# Designing a minibinder for a bacterial zinc finger CHC2-type domain-containing protein

Target sequence: MSQCKICGKDIDEKNPYFVLSFNKEATEEGEKKIIHSEKGIPICEECGSEGFPSVLRNLKSINEADTELSEKMKSLMKSVDMLELMKEYGISGEKVGTRNQYLTKCPFHDQEASFLIDAKNKEYFCFCEGLKGDIFSFVINYDRDVEHKHTTLKQAVDHLIEKFPIQ

Starting binder: SKTILERNADMAVRALEQAGYDIKSMEKEVDEELGEIRLALEAYDLNGKEIEIYVIITPRDIDITIYENQ

Predicted structure:
Amino acid sequence: MSQCKICGKDIDEKNPYFVLSFNKEATEEGEKKIIHSEKGIPICEECGSEGFPSVLRNLKSINEADTELSEKMKSLMKSVDMLELMKEYGISGEKVGTRNQYLTKCPFHDQEASFLIDAKNKEYFCFCEGLKGDIFSFVINYDRDVEHKHTTLKQAVDHLIEKFPIQ
Amino acid sequence: SKTILERNADMAVRALEQAGYDIKSMEKEVDEELGEIRLALEAYDLNGKEIEIYVIITPRDIDITIYENQ
């Protein structure tokens, strides 16, 4: 019985789910070699539809590729105030429930009451298309979908450090 | 509306970007007979090195291969 790599929920193979394989190959001295291989990674349908990007960032072969970037991201997850980040983008919402969550108009689709800000976990959820993201995904997606500009993960991290200094 | 293959391809590209790969170009081939989409990407890795990324997308499987030129 497989468990979803993201949420740990058991996967019933009779129901829809995703399988991810990630490989790194290189040519060394004229010969192709497999450097890394992570195959058959199960992801439940809900997680694949909502948070597939986070699966790649959590793979061991990716996490070990740039330790400086990884450490900066860990520090930002501690230092970033999600509500202050949203405020810098002109986004504020009405508090809902008791879990430090705020509901507002979706900045990506301009649809009322479709964007949930989870200030505790520093995540957002877009109900328009069932998309979930974190502070880094937000910067990248906002730049792409609202500002129509390309922003890399390193650039998003640098932007966040400028606003929320680490250390 | 997008097919499941196109949606999975979009998810794979977005996931690579958010994992830190800086994608510079993309060639996309849709193979309806095999039921897959194949992507050939030119990108920079997390250290700024030029790499090639190949993605094979089916309704269930997403296979990503990163090729580093040496």

All structures and binding outcomes here are computed predictions, not measurements.

## Design 1

Q: Is the L16M+Y21F variant predicted to bind more tightly than its parent, the starting binder?

A: No, about as tightly. In the binder's helix, Met16 only grazes target Leu56, which Leu16 packs against. In the following loop, Phe21 trades Tyr21's faint contacts for packing against target Asn63. Loss and gain may cancel, and the parent stays.

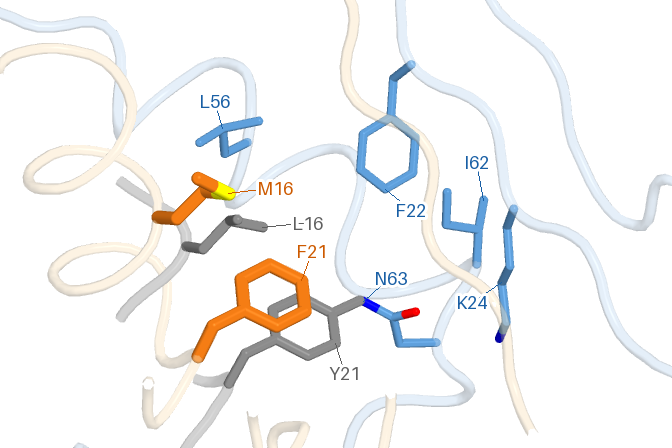
L16M+Y21F near target Leu56 and Asn63, with old side chains gray, new ones orange and target residues blue. Each close-up shows one of several predicted models, with close polar atoms joined by dashes; the text follows the consensus of the predictions, so the two can differ.

## Design 2

Q: Is predicted binding impaired by A15Y?

A: Yes, severely. The binder's helical Ala15 sits against target Phe52 and Pro53. With tyrosine there, no reliable complex emerges, probably because the ring cannot fit where a methyl group does. The edit is dropped.

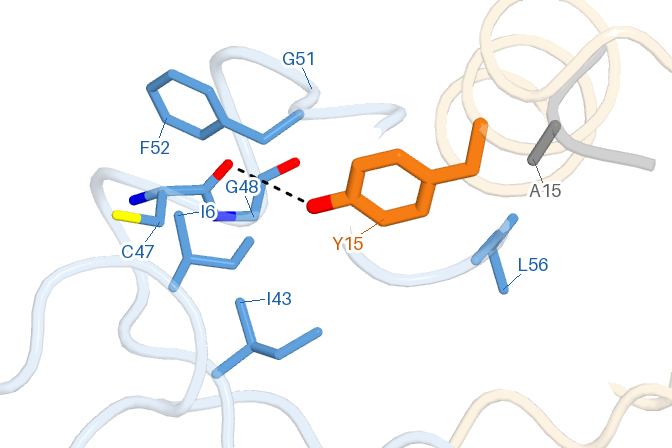
A15Y among target Gly51, Phe52 and Leu56.

## Design 3

Q: Does L46K+I66L improve the modelled fit to the target?

A: No, predicted binding worsens greatly. The parent's loop residue Leu46 rests against target Asp66 and Leu69, and its strand residue Ile66 against target Phe22. The variant cannot be placed reliably, and the added charge cannot be judged apart from the altered branching. Neither edit is kept.

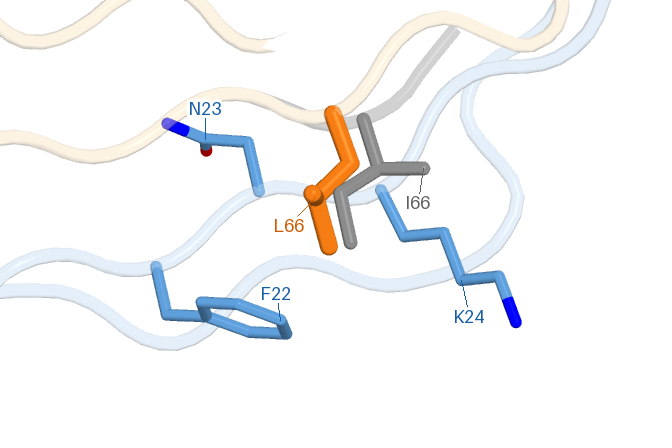
I66L beside target Phe22, Asn23 and Lys24.

## Design 4

Q: Judge the R7I variant: does predicted binding drop?

A: Yes, it drops. Neither side chain at this helix position holds a stable target contact. Elsewhere, binder Leu46 and Arg60 lose hydrogen bonds to target Lys154 and Tyr17, but the local contacts do not explain why. Arg7 stays.

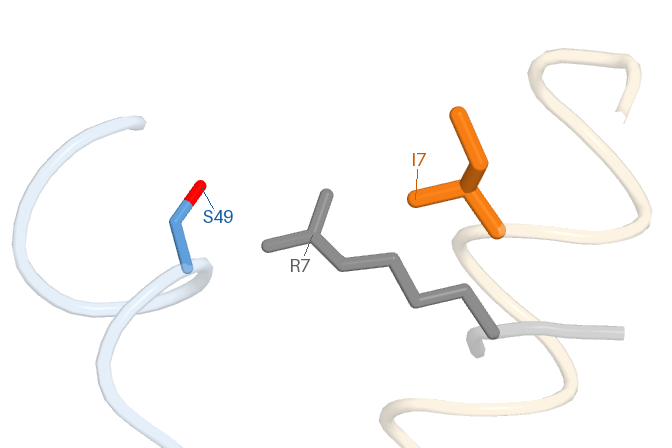
R7I near target Ser49.

## Design 5

Q: Is the E17K variant expected to bind more tightly than the parent?

A: No, less tightly. On the binder's helix, Glu17 only brushes target Arg144, whereas Lys17 packs against it and forms a backbone hydrogen bond. The binder also shifts, and bringing two positive charges together may cost more than those contacts return. Glu17 stays.

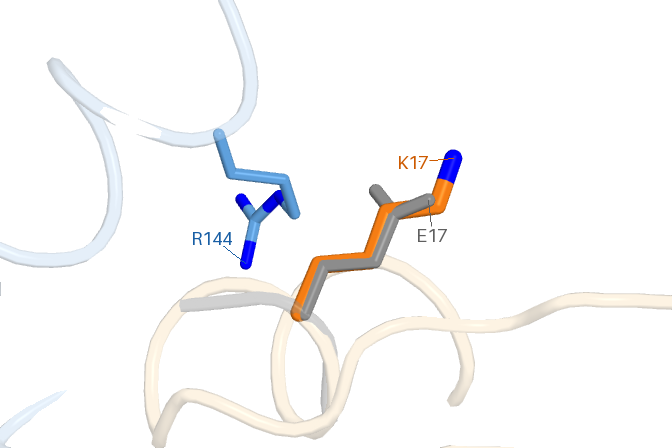
E17K beside target Arg144, with the parent laid onto the new pose.

## Design 6

Q: Is computed binding impaired by A19K+T65V?

A: Yes, badly, and no dependable pose remains. Lysine puts a long, charged chain where helical Ala19 meets target Leu56. Valine removes the hydroxyl of strand residue Thr65, which hydrogen-bonds to target Asn23. Either could be responsible, and both are discarded.

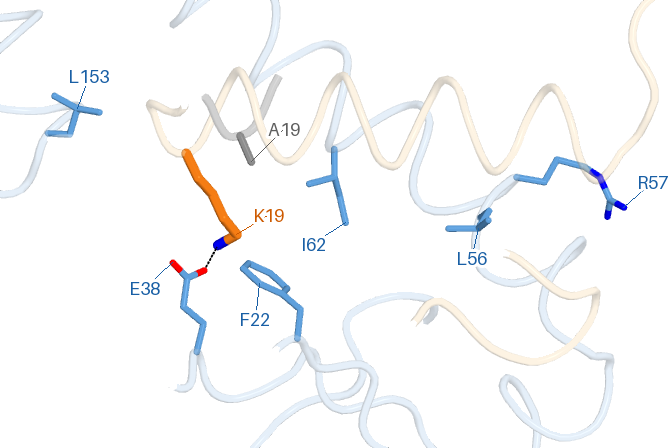
A19K near target Leu56, Arg57 and Ile62.

## Design 7

Q: Does Y67R improve complementarity with the target?

A: No, predicted binding is essentially unchanged. Like Tyr67, Arg67 on the binder's strand lies against target Glu25 and Lys32. It adds a salt bridge to the glutamate, but repulsion from the lysine may offset that. The parent stays.

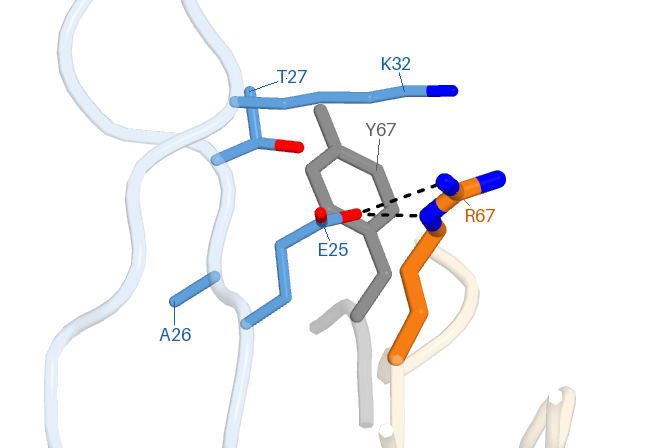
Y67R beside target Glu25 and Lys32.

## Design 8

Q: Judge A15G+I66V: does modelled binding drop?

A: No, it climbs sharply. Helical Ala15 packs against target Phe52 and Pro53, while Gly15 only skims Pro53 and Leu56. On the binder's strand, Val66 keeps Ile66's packing against target Phe22 and its backbone hydrogen bonds to Asn23 and Glu25. Trimming these side chains may relieve crowding, though neither edit can be credited alone. This design becomes the parent.

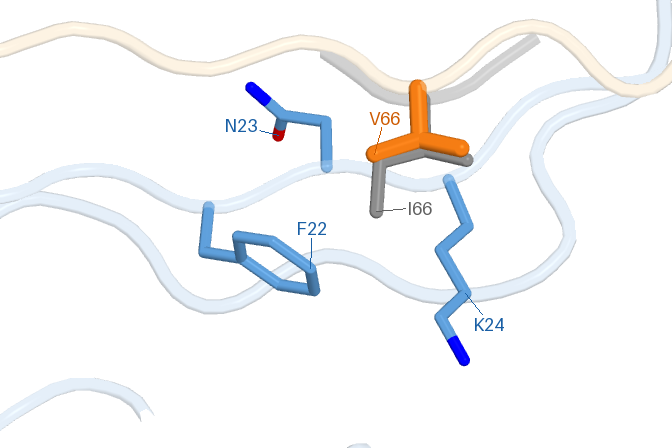
I66V beside target Phe22, Asn23 and Lys24.

## Design 9

Q: Is the Q18E variant predicted to bind more tightly than the parent?

A: Yes, more tightly. On the binder's helix, Gln18 hydrogen-bonds to target Ser137, Asn141 and, through backbone, Arg57. Glu18 keeps the Ser137 bond, packs against target Pro53 and forms a salt bridge with Arg57. A negative charge of nearly the same shape seems to suit this spot. The edit is carried forward.

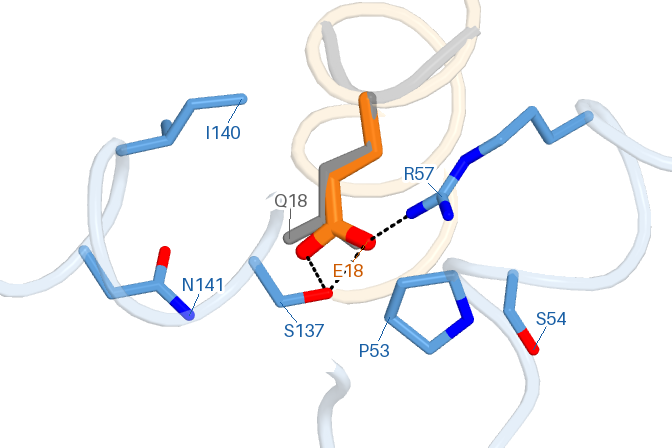
Q18E among target Pro53, Arg57, Ser137 and Asn141.

## Design 10

Q: Is predicted binding impaired by N8I?

A: Not at all; it is enhanced. Helical Asn8 hardly reaches target Phe18, but Ile8 packs against both Phe18 and Gly48, likely burying more nonpolar surface. Binder Ile4 gains contact with target Glu45, and binder Arg7 and Met11 with target Ser49. Glu18 loses its salt bridge, so that pairing appears dispensable. This design is the new parent.

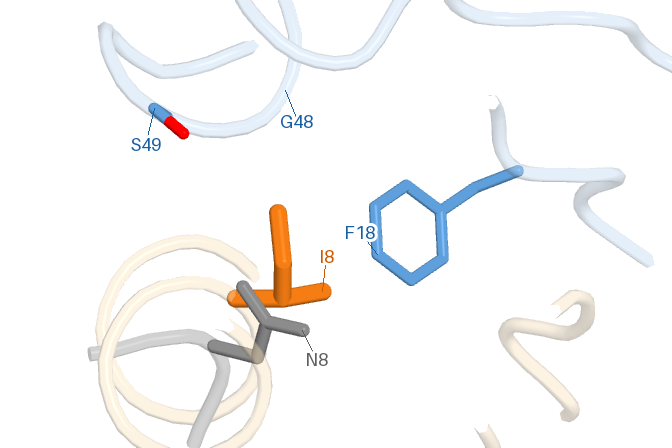
N8I beside target Phe18, Gly48 and Ser49.

## Design 11

Q: Does R14Q+E18V improve the fit at the interface?

A: No, computed binding worsens. In the binder's helix, Gln14 still hydrogen-bonds to target Asn141 but lacks Arg14's salt bridge to target Asp145. Val18 packs against target Arg57 and Ser137 without Glu18's hydrogen bond to Asn141. This polar patch may prefer charged partners, although the two effects cannot be separated. Neither edit is kept.

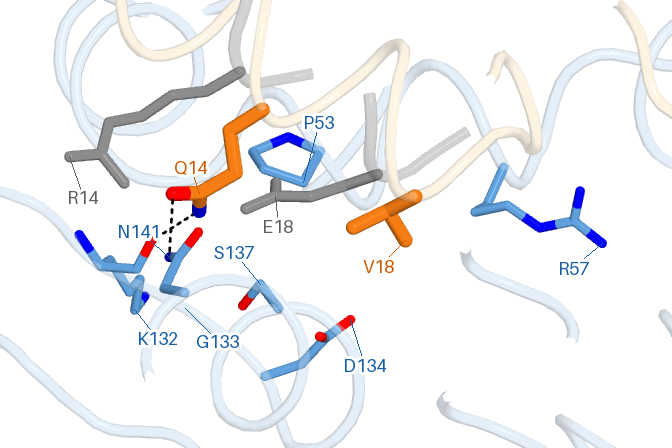
R14Q+E18V near target Arg57, Lys132, Ser137 and Asn141.

## Design 12

Q: Judge the G15V variant: is binding expected to drop?

A: Yes, steeply. Where the binder's Gly15 makes only light contact, Val15 presses against target Pro53, Leu56 and Arg57, and binder Ile4 and Arg7 lose their hold on target Glu45 and Ser49. As with tyrosine here, extra bulk probably keeps the helix from seating closely. Gly15 stays.

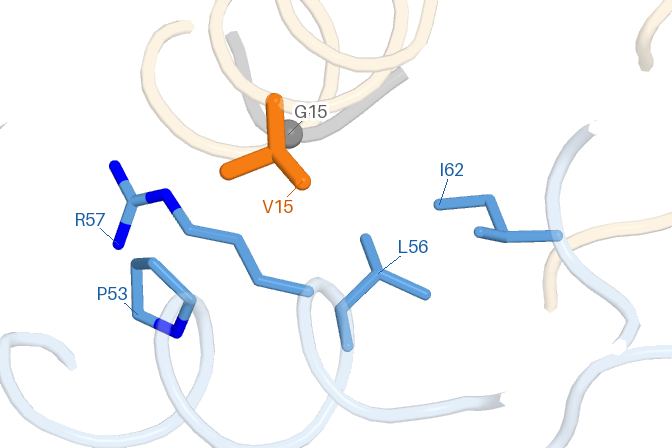
G15V beside target Pro53, Leu56 and Arg57.

## Design 13

Q: Is the R60H variant modelled to bind more tightly than the parent?

A: No, about as tightly. In this binder loop, His60 gives up Arg60's contacts with target Asn15 and Tyr17 but keeps the backbone hydrogen bond to target Val19. The main chain seems to matter more than the side chain here. The parent stays.

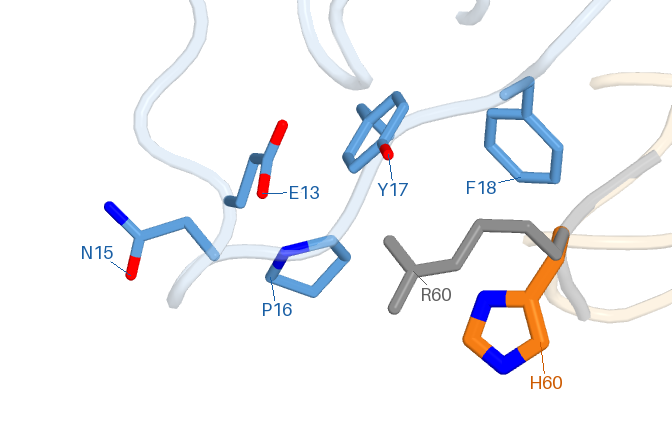
R60H near target Asn15 and Tyr17.

## Design 14

Q: Is predicted binding impaired by L16K+Y21F?

A: Yes, heavily, with no trustworthy placement of the binder. The parent's Leu16 and Tyr21 pack against target Leu56 and Phe22, respectively. Since Y21F is tolerated alongside methionine in design 1, a charge at nonpolar position 16 is the likelier cause, though the parents differ. Both edits are dropped.

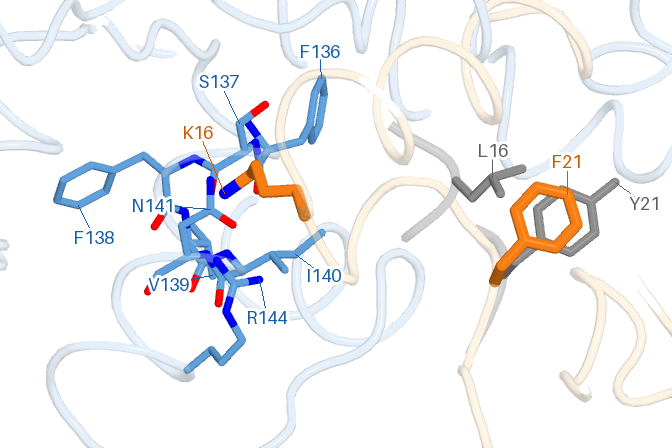
L16K+Y21F laid onto the parent's pose, with target Phe136 through Asn141 and Arg144 drawn.

## Design 15

Q: Does A12I improve complementarity with the target?

A: No, predicted binding worsens. Helical Ala12 lightly touches target Phe52 and Leu56. Ile12 packs against Phe52, but binder Ile4 and Arg7 lose contact with target Glu45 and Ser49, suggesting that the larger side chain props the helix away. Ala12 stays.

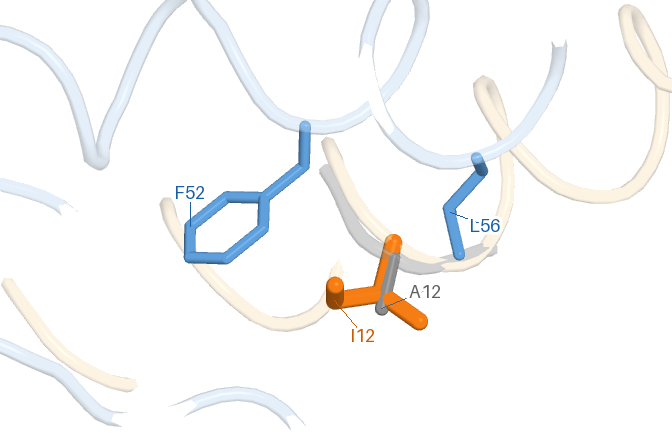
A12I beside target Phe52 and Leu56.

## Design 16

Q: Judge the L16F variant: does computed binding drop?

A: Yes, by a wide margin. Phe16 meets target Leu56 as Leu16 does, and binder Glu18 regains its salt bridge. However, binder Arg7 and Met11 lose packing against target Ser49, so the rigid ring may disturb how the helix sits. Leu16 stays.

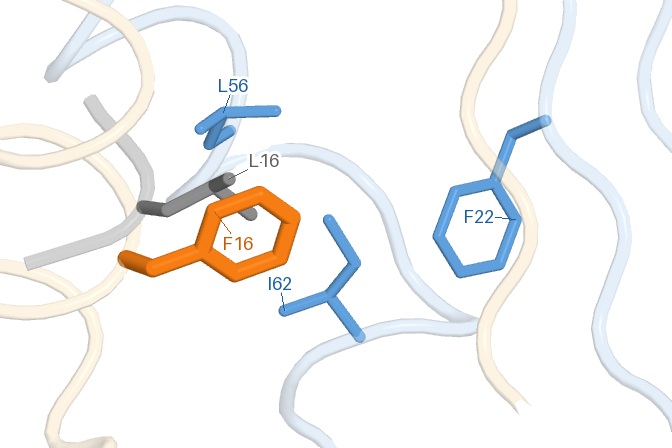
L16F near target Phe22, Leu56 and Ile62.

## Design 17

Q: Is the G20W variant predicted to bind more tightly than the parent?

A: No, far less tightly. Gly20, in the loop after the binder's helix, just brushes target Leu153. Trp20 instead lies against target Lys60, with the binder in a different pose. The turn may need glycine's small size or backbone freedom. The edit is discarded.

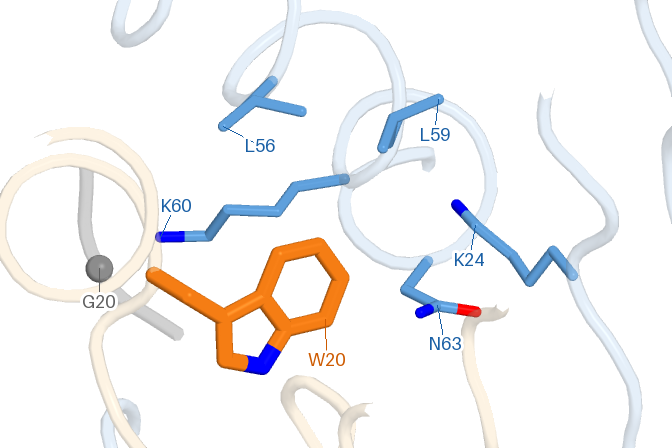
G20W near target Lys60, with the parent laid onto the new pose.

## The resulting binder

The best binder is design 10, which carries N8I+A15G+Q18E+I66V and is predicted to bind far better than the start.

Its sequence: SKTILERIADMAVRGLEEAGYDIKSMEKEVDEELGEIRLALEAYDLNGKEIEIYVIITPRDIDITVYENQ

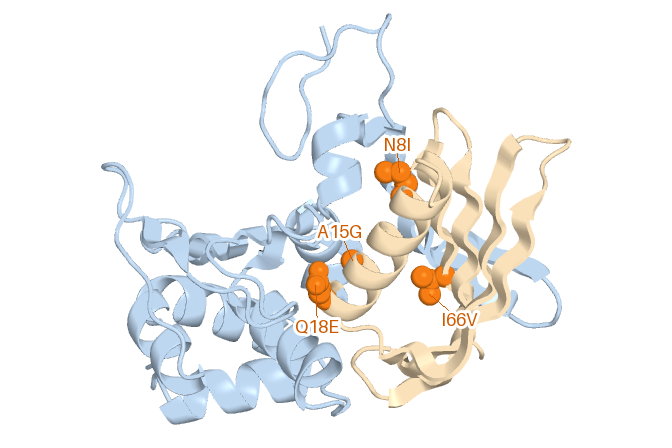
The final complex, with the target pale blue, the binder pale orange and side chains that differ from the start as orange spheres.

## What this target wants

The predictions favor a binder with a paired strand and a closely seated helix. Binder positions 60, 62, 64, 66 and 68 form backbone hydrogen bonds along target Val19 to Glu25, while binder Ile62, Ile64 and Val66 cover nonpolar residues including target Leu20 and Phe22. Positions 60 and 67 tolerate histidine and arginine, respectively.

On the binder's helix, they favor nonpolar Ile8 against target Phe18, Met11 against target Phe52 and an aliphatic chain at 16 against target Leu56. Positions 12 and 15 do best small, as does loop position 20. Binder Arg14, Glu17 and Glu18 suit the polar patch around target Ser137, Asn141, Arg144 and Asp145.

They disfavor bulk at binder positions 12, 15 and 20, phenylalanine at 16, lysine at 17 and isoleucine at 7. Lysine at 16, 19 or 46 is also suspect, though each appears only in a paired edit. An added local contact tends not to pay when the rest of the helix loses its grip.